# Editing a minibinder against L-threonylcarbamoyladenylate synthase from Myxococcota

Target sequence: MDELDALVRVLEEGGVVACPTETWLGLLADARNEQAVERVAELKGRPGDMPIALLLPDAGAVTAVAKPPSAAARVLMARHWPGPLTILLAAKSGLNPRLCRDGKVGVRVPGPSPAADLVRAFGHPVTATSANRTGEPPLRSGADLPHELAEGIGGLVPGISPGGAPSTLIDSTRTPMTILRAGAIELDPAAL

Starting binder: RKYAYAYIFLDDGRVKFLVIPLKDDDDEKDVEKLLDPYRNFDYYLIFYDKKEKEEKVKKVEKRR

The two are predicted to dock like this:
């Protein structure tokens, strides 16, 4: 069995995978599966300030979760993806409300990481929330998962995320596009 | 190409199944360190080497 096939099966069955990303340890679940997304939300405890972001296997998968991106947003995608830039887009009609805040969904094609390999093998969007309860610091390794999170996962990927800056978060639904969170990608606000 | 599977015996009698992908150079100690969040439970590790068609089973007893 391919190393990724067993993890893909965990995702297909609605399980949650704790997986290193190019930033912090993430909780990955099939974004199409309402029960799986609910499980991730329950593991986090209370709602955060930002929507649960998604990892995409490639930029084409944007159409599964969002309305067509603006030309300016597409330039950012081409320039920075794969990489730690999360772009808020107008959510597709009928998208699971757990993945939305104010009608917007956050997406990225992640940079090189176990999470990038997994989402590409899975072929569909997955959740990408940090593997910590809301309000607690993020983790770099699954070896550090608190007991409450550890009980809720079905896959545990070895490795250590780099930590440091989170993904940069930009709201592409505004004119001009607005940086909501400074992160690993430095963007010039005047050029937006 | 290698996996470890953990069957973790929870205090309420449930058995939790966990998938752990491995690199070729990961050893049993590396896997046990990764499983530190489960240190309070007995568990079996099953190491599956697809290339050799071999399965190795190790019982790990809870540390408290």
């Amino acid at each position: 069995m391919d190393e990724l096939d067993a993890l893909v099966r965990v995702l297909e069955e609605g399980g949650v995978v704790a997986c290193p990303t190019e930033t912090w340890l993430g909780l990955l679940a099939d974004a199409r599966n309402e029960q799986a997304v609910e499980r991730v939300a329950e593991l986090k405890g209370r709602p955060g300030d930002m929507p649960i972001a998604l990892l995409l296997p490639d930029a084409g998968a944007v159409t599964a979760v969002a309305k067509p991106p603006s030309a300016a947003a597409r330039v950012l995608m081409a320039r920075h993806w794969p990489g730690p830039l999360t772009i808020l887009l107008a959510a597709k009609s009928g998208l699971n409300p757990r993945l939305c805040r104010d009608g917007k969904v956050g997406v990225r094609v992640p940079g090189p990481s176990p999470a990038a390999d997994l989402v590409r093998a899975f072929g569909h969007p997955v959740t990408a929330t940090s593997a910590n309860r809301t309000g607690e610091p993020p983790l770099r390794s699954g070896a550090d998962l608190p007991h409450e999170l550890a009980e809720g996962i079905g896959g545990l990927v070895p490795g250590i995320s780099p930590g440091g800056a989170p993904s940069t978060l930009i709201d592409s639904t505004r004119t001009p596009m607005t940086i909501l969170r400074a992160g690993a990608i430095e963007l010039d606000p005047a050029a937006l | 190409r290698k996996y470890a599977y953990a069957y973790i015996f929870l205090d309420d009698g449930r058995v939790k199944f966990l998938v752990i992908p491995l690199k070729d150079d990961d050893d049993e100690k590396d896997v046990e360190k990764l499983l530190d969040p489960y240190r309070n439970f007995d568990y079996y590790l099953i190491f599956y080497d697809k290339k050799e068609k071999e399965e190795k089973v190790k019982k790990v007893e809870k540390r408290r």

All structures and effects of edits described here are computed predictions, not measurements.

## Ile20Met and Leu35Phe

Problem: Do Ile20Met and Leu35Phe loosen the binder's hold on the target?

Solution: Yes, the predicted hold is reduced. Originally, the binder's strand residue Ile20 rests against target Pro158, and its helix residue Leu35 grazes target Leu156. The mutant cannot be placed reliably, and neither edit can be blamed alone. The starting design stays.

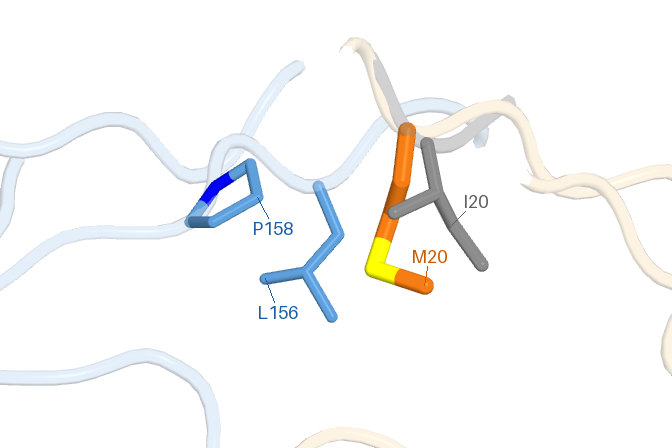
Ile20Met beside target Leu156 and Pro158, with the old side chain gray, the new one orange and target residues blue. Here and below, any dashes link polar atoms that lie close in one sampled model; the text counts only contacts that most of the models share.

## Lys23Tyr and Tyr38Phe

Problem: Is the mutant with Lys23Tyr and Tyr38Phe a stronger binder?

Solution: Yes, it is predicted to be far stronger. In the binder's loops, Lys23 has no steady contact, whereas Tyr23 lies against target Leu4, Val157 and Pro158. Phe38 gives up a hydrogen bond to the backbone of target Ala150, but still touches that residue and adds His147 and Glu151. Covering more nonpolar surface may explain the gain, though the edits' shares cannot be separated. Both are carried forward.

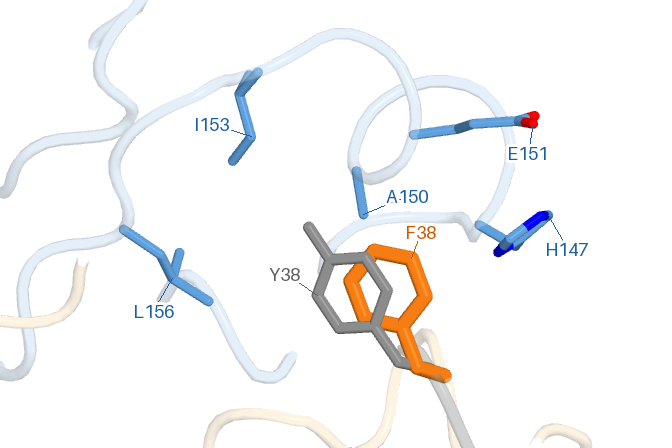
Tyr38Phe near target His147, Ala150 and Glu151.

## Leu34Lys

Problem: Does the Leu34Lys mutant bind more tightly or more loosely than the best design so far?

Solution: Far more loosely, by prediction. Leu34, on the binder's helix, nestles among target Gly142, Ala143, Leu156 and Pro158. With lysine, no dependable binding arrangement emerges, probably because this nonpolar patch cannot compensate a charge. Leucine stays.

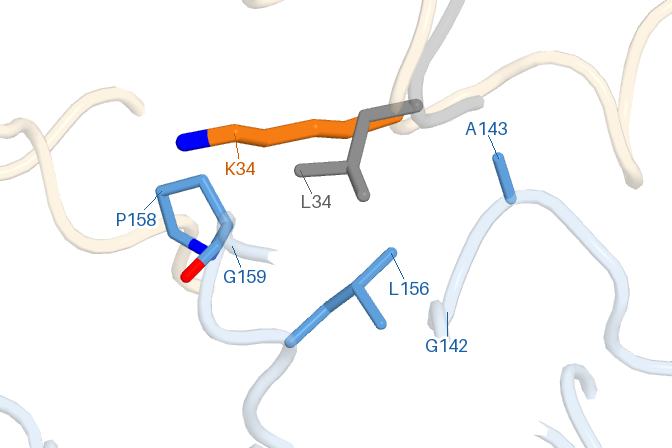
Leu34Lys, overlaid on the earlier design's pose, near target Ala143, Leu156 and Pro158.

## Val19Ile

Problem: Does Val19Ile strengthen or weaken the complex?

Solution: It weakens the modelled complex. Val19, in the binder's second strand, forms backbone hydrogen bonds with target Gly154 and Leu156 and touches Ala6 and Val10 on a target helix. Isoleucine keeps the backbone pairing but loses Val10, suggesting that its extra carbon fits poorly. Valine stays.

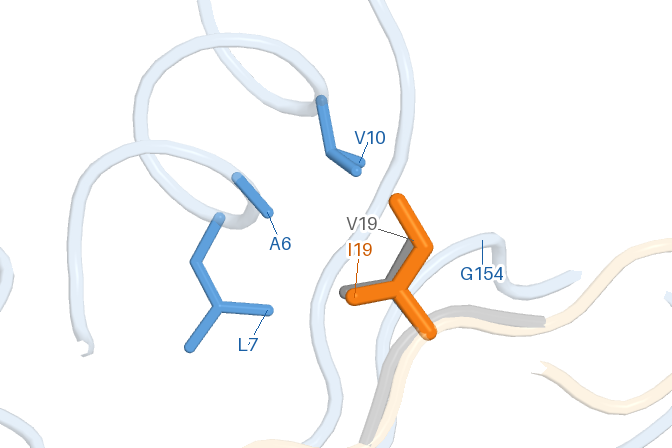
Val19Ile near target Ala6, Val10 and Gly154.

## Tyr3Phe and Phe41Tyr

Problem: How do Tyr3Phe and Phe41Tyr change binding?

Solution: They erode predicted binding. Tyr3, in the binder's first strand, hydrogen-bonds to the target backbone at Glu3, Asp5 and Ala6, while Phe3, lacking the hydroxyl, only leans on Glu3. Binder loop residue Tyr41 adds hydrogen bonds to target His147 and Glu151, but binder Arg14 loses its salt bridge to Glu151. The losses apparently outweigh the gains, and both edits are dropped.

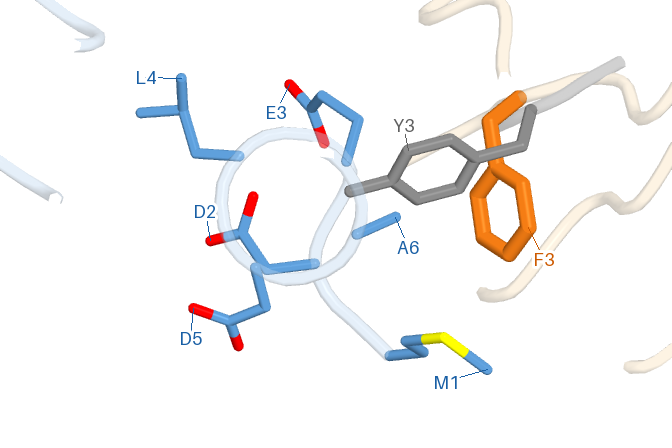
Tyr3Phe near target Glu3, Asp5 and Ala6.

## Ile20Met and Pro37Ile

Problem: Do Ile20Met and Pro37Ile reduce how well the binder holds on?

Solution: Yes, the computed hold is greatly reduced. Binder Ile20 now only brushes the target, but loop residue Pro37 fits against target Ala143, Leu145 and Ala150 and makes a backbone hydrogen bond to His147. The mutant's placement is uncertain. Losing proline's rigidity may matter, although Ile20Met could also contribute. Neither is kept.

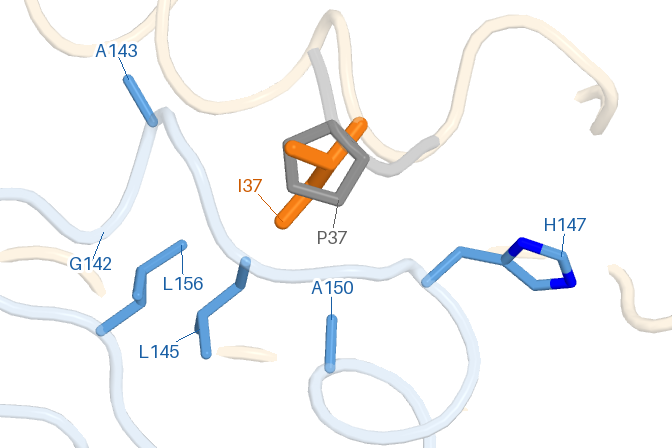
Pro37Ile near target Ala143, Leu145, His147 and Ala150.

## Val19Lys and Pro21Leu

Problem: Do Val19Lys and Pro21Leu make a stronger binder?

Solution: No, it is predicted to be far weaker. On the binder's second strand, Lys19 retains valine's contacts but brings a charge to a nonpolar surface. Leu21 keeps target Leu7 and trades proline's contacts with Val157 and Pro158 for Glu3 and a backbone bond to Leu156. Binder Tyr3 also loses its bonds to the target backbone. Either edit could be responsible, and both are discarded.

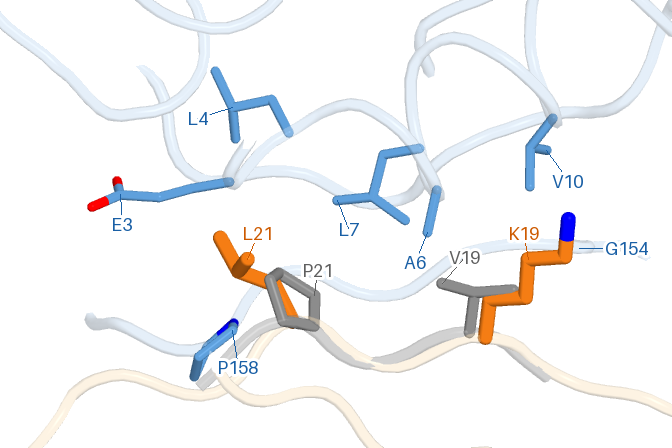
Val19Lys and Pro21Leu near target Glu3, Leu7, Val10 and Pro158.

## Tyr3Met

Problem: Is binding tighter or looser with Tyr3Met than in the best design so far?

Solution: Much looser, according to the prediction. Methionine has no hydroxyl to replace binder Tyr3's hydrogen bonds with target Glu3, Asp5 and Ala6, and the mutant finds no convincing position. Tyrosine likely anchors the binder at the start of this target helix, and it stays.

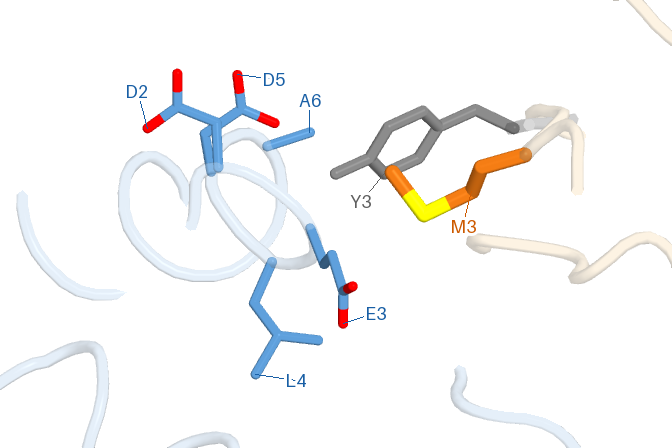
Tyr3Met, overlaid on the earlier design's pose, near target Glu3, Asp5 and Ala6.

## Arg1Met

Problem: Does Arg1Met strengthen or weaken the complex?

Solution: Neither, as predicted binding is about the same. The binder's first residue loses a salt bridge and a hydrogen bond with target Glu3 but still lies against it. Such polar contacts at a chain end may be worth little, since water competes for them. The edit is not kept.

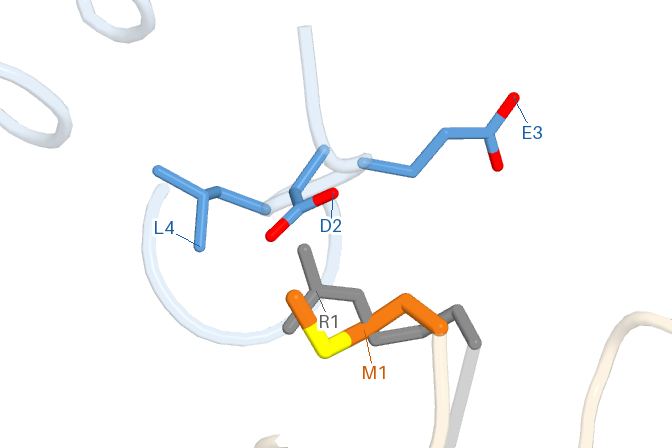
Arg1Met near target Asp2, Glu3 and Leu4.

## Ile20Leu

Problem: Briefly, what does Ile20Leu do to binding?

Solution: It sharply erodes predicted binding. Binder Ile20 skims target Leu156 and Pro158, and leucine settles against Leu156. Meanwhile, binder Tyr3 loses its bonds to the backbone of target Asp5 and Ala6. The altered branching may shift the binder, since the local contacts alone do not explain so large a loss. Isoleucine stays.

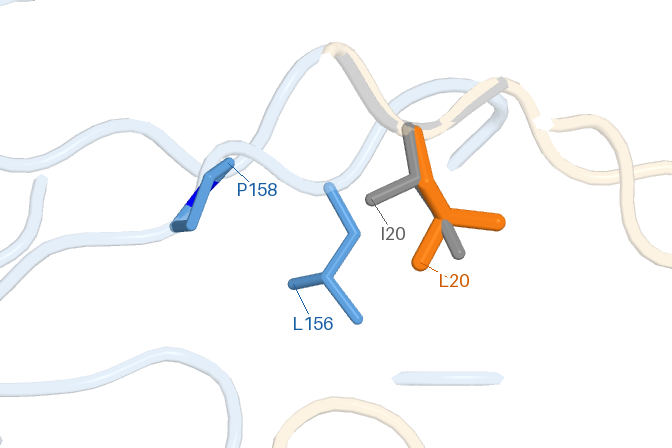
Ile20Leu near target Leu156 and Pro158.

## Val19Gln

Problem: Does Val19Gln reduce the binder's hold?

Solution: Yes, the expected hold falls steeply. Binder Val19 faces target Ala6 and Val10, which offer a longer, polar side chain little to bond with, and the mutant yields no trustworthy complex. Together with Val19Ile, this suggests that the site needs something both compact and nonpolar. Valine stays.

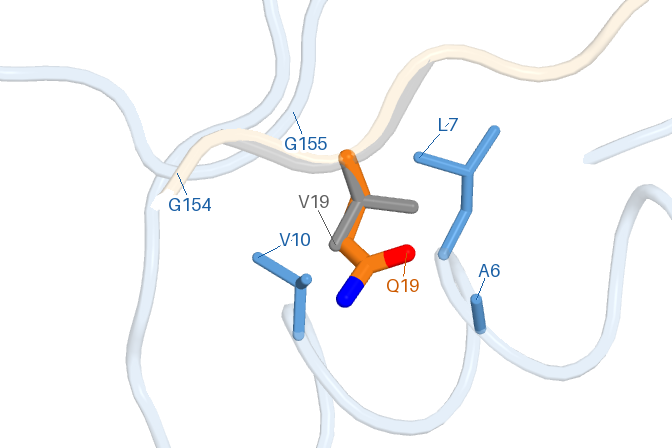
Val19Gln near target Ala6, Leu7 and Val10.

## Pro37Asp

Problem: Is the Pro37Asp mutant a stronger binder?

Solution: No, it is computed to be far weaker. Aspartate puts a charge where the binder's proline ring meets target Ala143, Leu145 and Ala150, and it frees the loop's backbone. Either effect could explain why the mutant cannot be positioned with confidence. Proline stays.

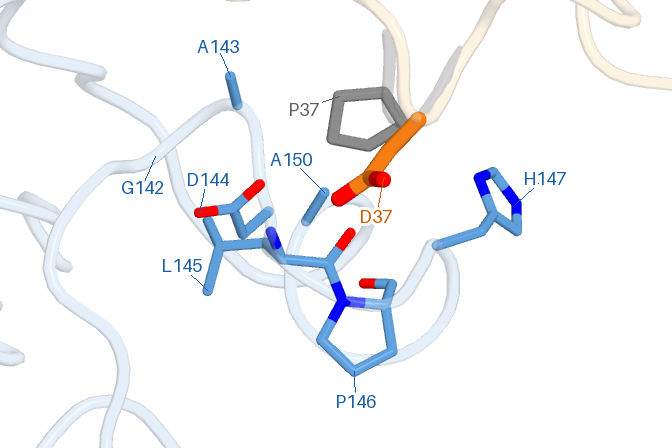
Pro37Asp, overlaid on the earlier design's pose, near target Ala143, Leu145 and Ala150.

## Lys50Phe

Problem: Does the Lys50Phe mutant bind more tightly or more loosely than the best design so far?

Solution: More tightly, by prediction. This binder loop residue exchanges a salt bridge with target Asp5 for contact with target Met1. Aromatic rings pair well with methionine, which may be worth more than an exposed charge pair. The edit is carried forward.

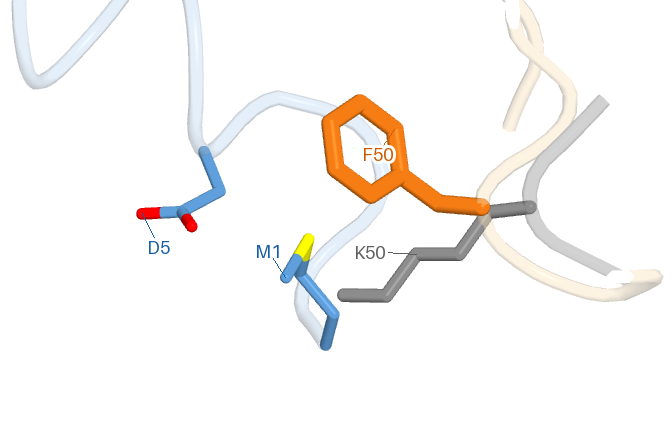
Lys50Phe near target Met1 and Asp5.

## Ile20Leu and Phe41Tyr

Problem: Do Ile20Leu and Phe41Tyr strengthen or weaken the complex?

Solution: They greatly weaken the modelled complex. Binder Leu20 meets target Leu156, and binder Tyr41 adds a hydrogen bond to its contact with target His147. However, binder Tyr3 again loses its bond to the backbone of target Asp5. Ile20Leu is the likelier cause, given its earlier effect alone. Both edits are dropped.

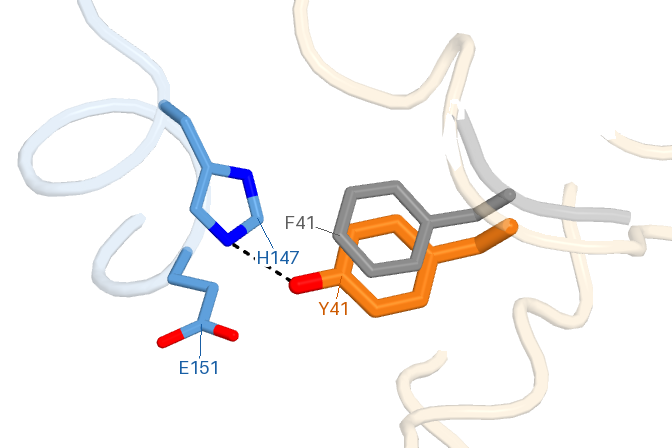
Phe41Tyr near target His147 and Glu151.

## Lys16Tyr

Problem: In short, how does Lys16Tyr change binding?

Solution: It severely erodes predicted binding. Lys16, in the binder's second strand, hydrogen-bonds to the backbone of target Glu151 and Ile153. A rigid tyrosine probably cannot stand in for that flexible, charged donor, and the mutant has no clear binding position. Lysine stays.

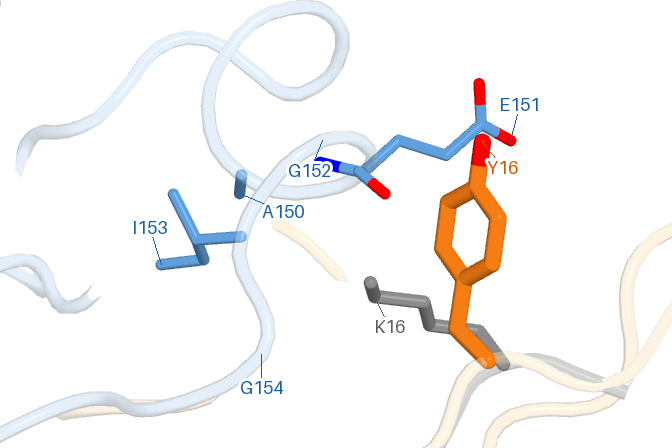
Lys16Tyr, overlaid on the earlier design's pose, near target Glu151 and Ile153.

## Leu10Arg and Val15Ile

Problem: Do Leu10Arg and Val15Ile loosen the hold on the target?

Solution: No, the predicted hold is about the same. On the binder's strands, Arg10 keeps leucine's contact with target Glu151 and adds a salt bridge, but binder Arg14 loses its own, so one bridge seems to replace the other. Binder position 15 makes no steady contact either way. Neither edit is kept.

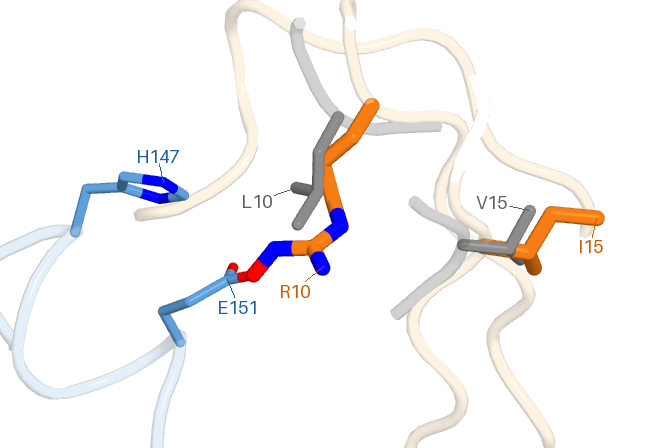
Leu10Arg and Val15Ile, with target His147 and Glu151.

## Phe17Val and Val19Ile

Problem: Is the mutant with Phe17Val and Val19Ile a stronger binder?

Solution: No, it is expected to be far weaker. Binder Ile19 keeps its backbone pairing but loses target Ala6 and Val10. Position 17, on the same strand, hardly reaches the target before or after, so any harm from removing its ring may be indirect. Both edits are discarded.

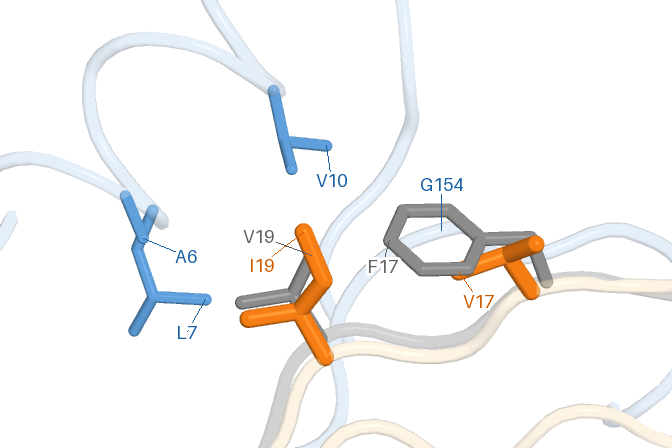
Phe17Val and Val19Ile, with target Ala6, Val10 and Gly154.

## Leu18Tyr and Ile20Pro

Problem: With Leu18Tyr and Ile20Pro, is binding tighter or looser than in the best design so far?

Solution: Far looser, in the prediction. Binder Leu18 lies along target Ile153 to Leu156, while binder Ile20 makes only glancing contact. No reliable complex emerges for the mutant. Tyrosine may crowd the site, or proline may distort the pairing strand. Neither is kept.

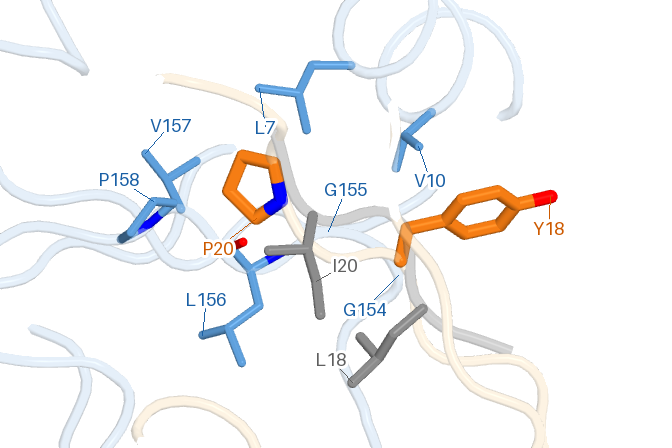
Leu18Tyr and Ile20Pro, overlaid on the earlier design's pose, near target Gly154, Leu156 and Pro158.

## What this target wants from a binder

The best design overall carries Lys23Tyr, Tyr38Phe and Lys50Phe, and is predicted to bind far better than the starting design.

Final binder: RKYAYAYIFLDDGRVKFLVIPLYDDDDEKDVEKLLDPFRNFDYYLIFYDFKEKEEKVKKVEKRR

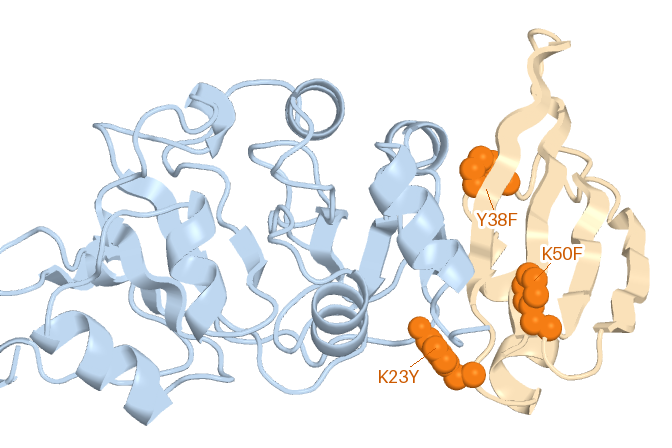
The final complex, with the target pale blue, the binder pale orange and the side chains changed from the start as orange spheres.

The predictions favor a binder strand that pairs with the backbone of target Gly154 and Leu156. Along it, they favor a flexible hydrogen-bond donor at 16, leucine at 18, compact valine at 19, isoleucine at 20 despite its slight contact, and proline at 21. On the binder's first strand, Tyr3 supplies a hydroxyl for the start of the target's first helix.

Around this core, they favor nonpolar and aromatic side chains. Binder Leu34 and Pro37 cover the target patch around Ala143 and Leu156, while the binder's rings at 23, 38 and 50 meet target Pro158, Ala150 and Met1, respectively. The rings at 23 and 38 are supported only as a pair.

The predictions argue against charges at binder positions 34 and 37, larger or polar residues at 19, and replacing Tyr3, Lys16 or Ile20. New hydrogen bonds or salt bridges near target Glu151 bring no predicted gain in these mutants, each of which also loses contacts elsewhere.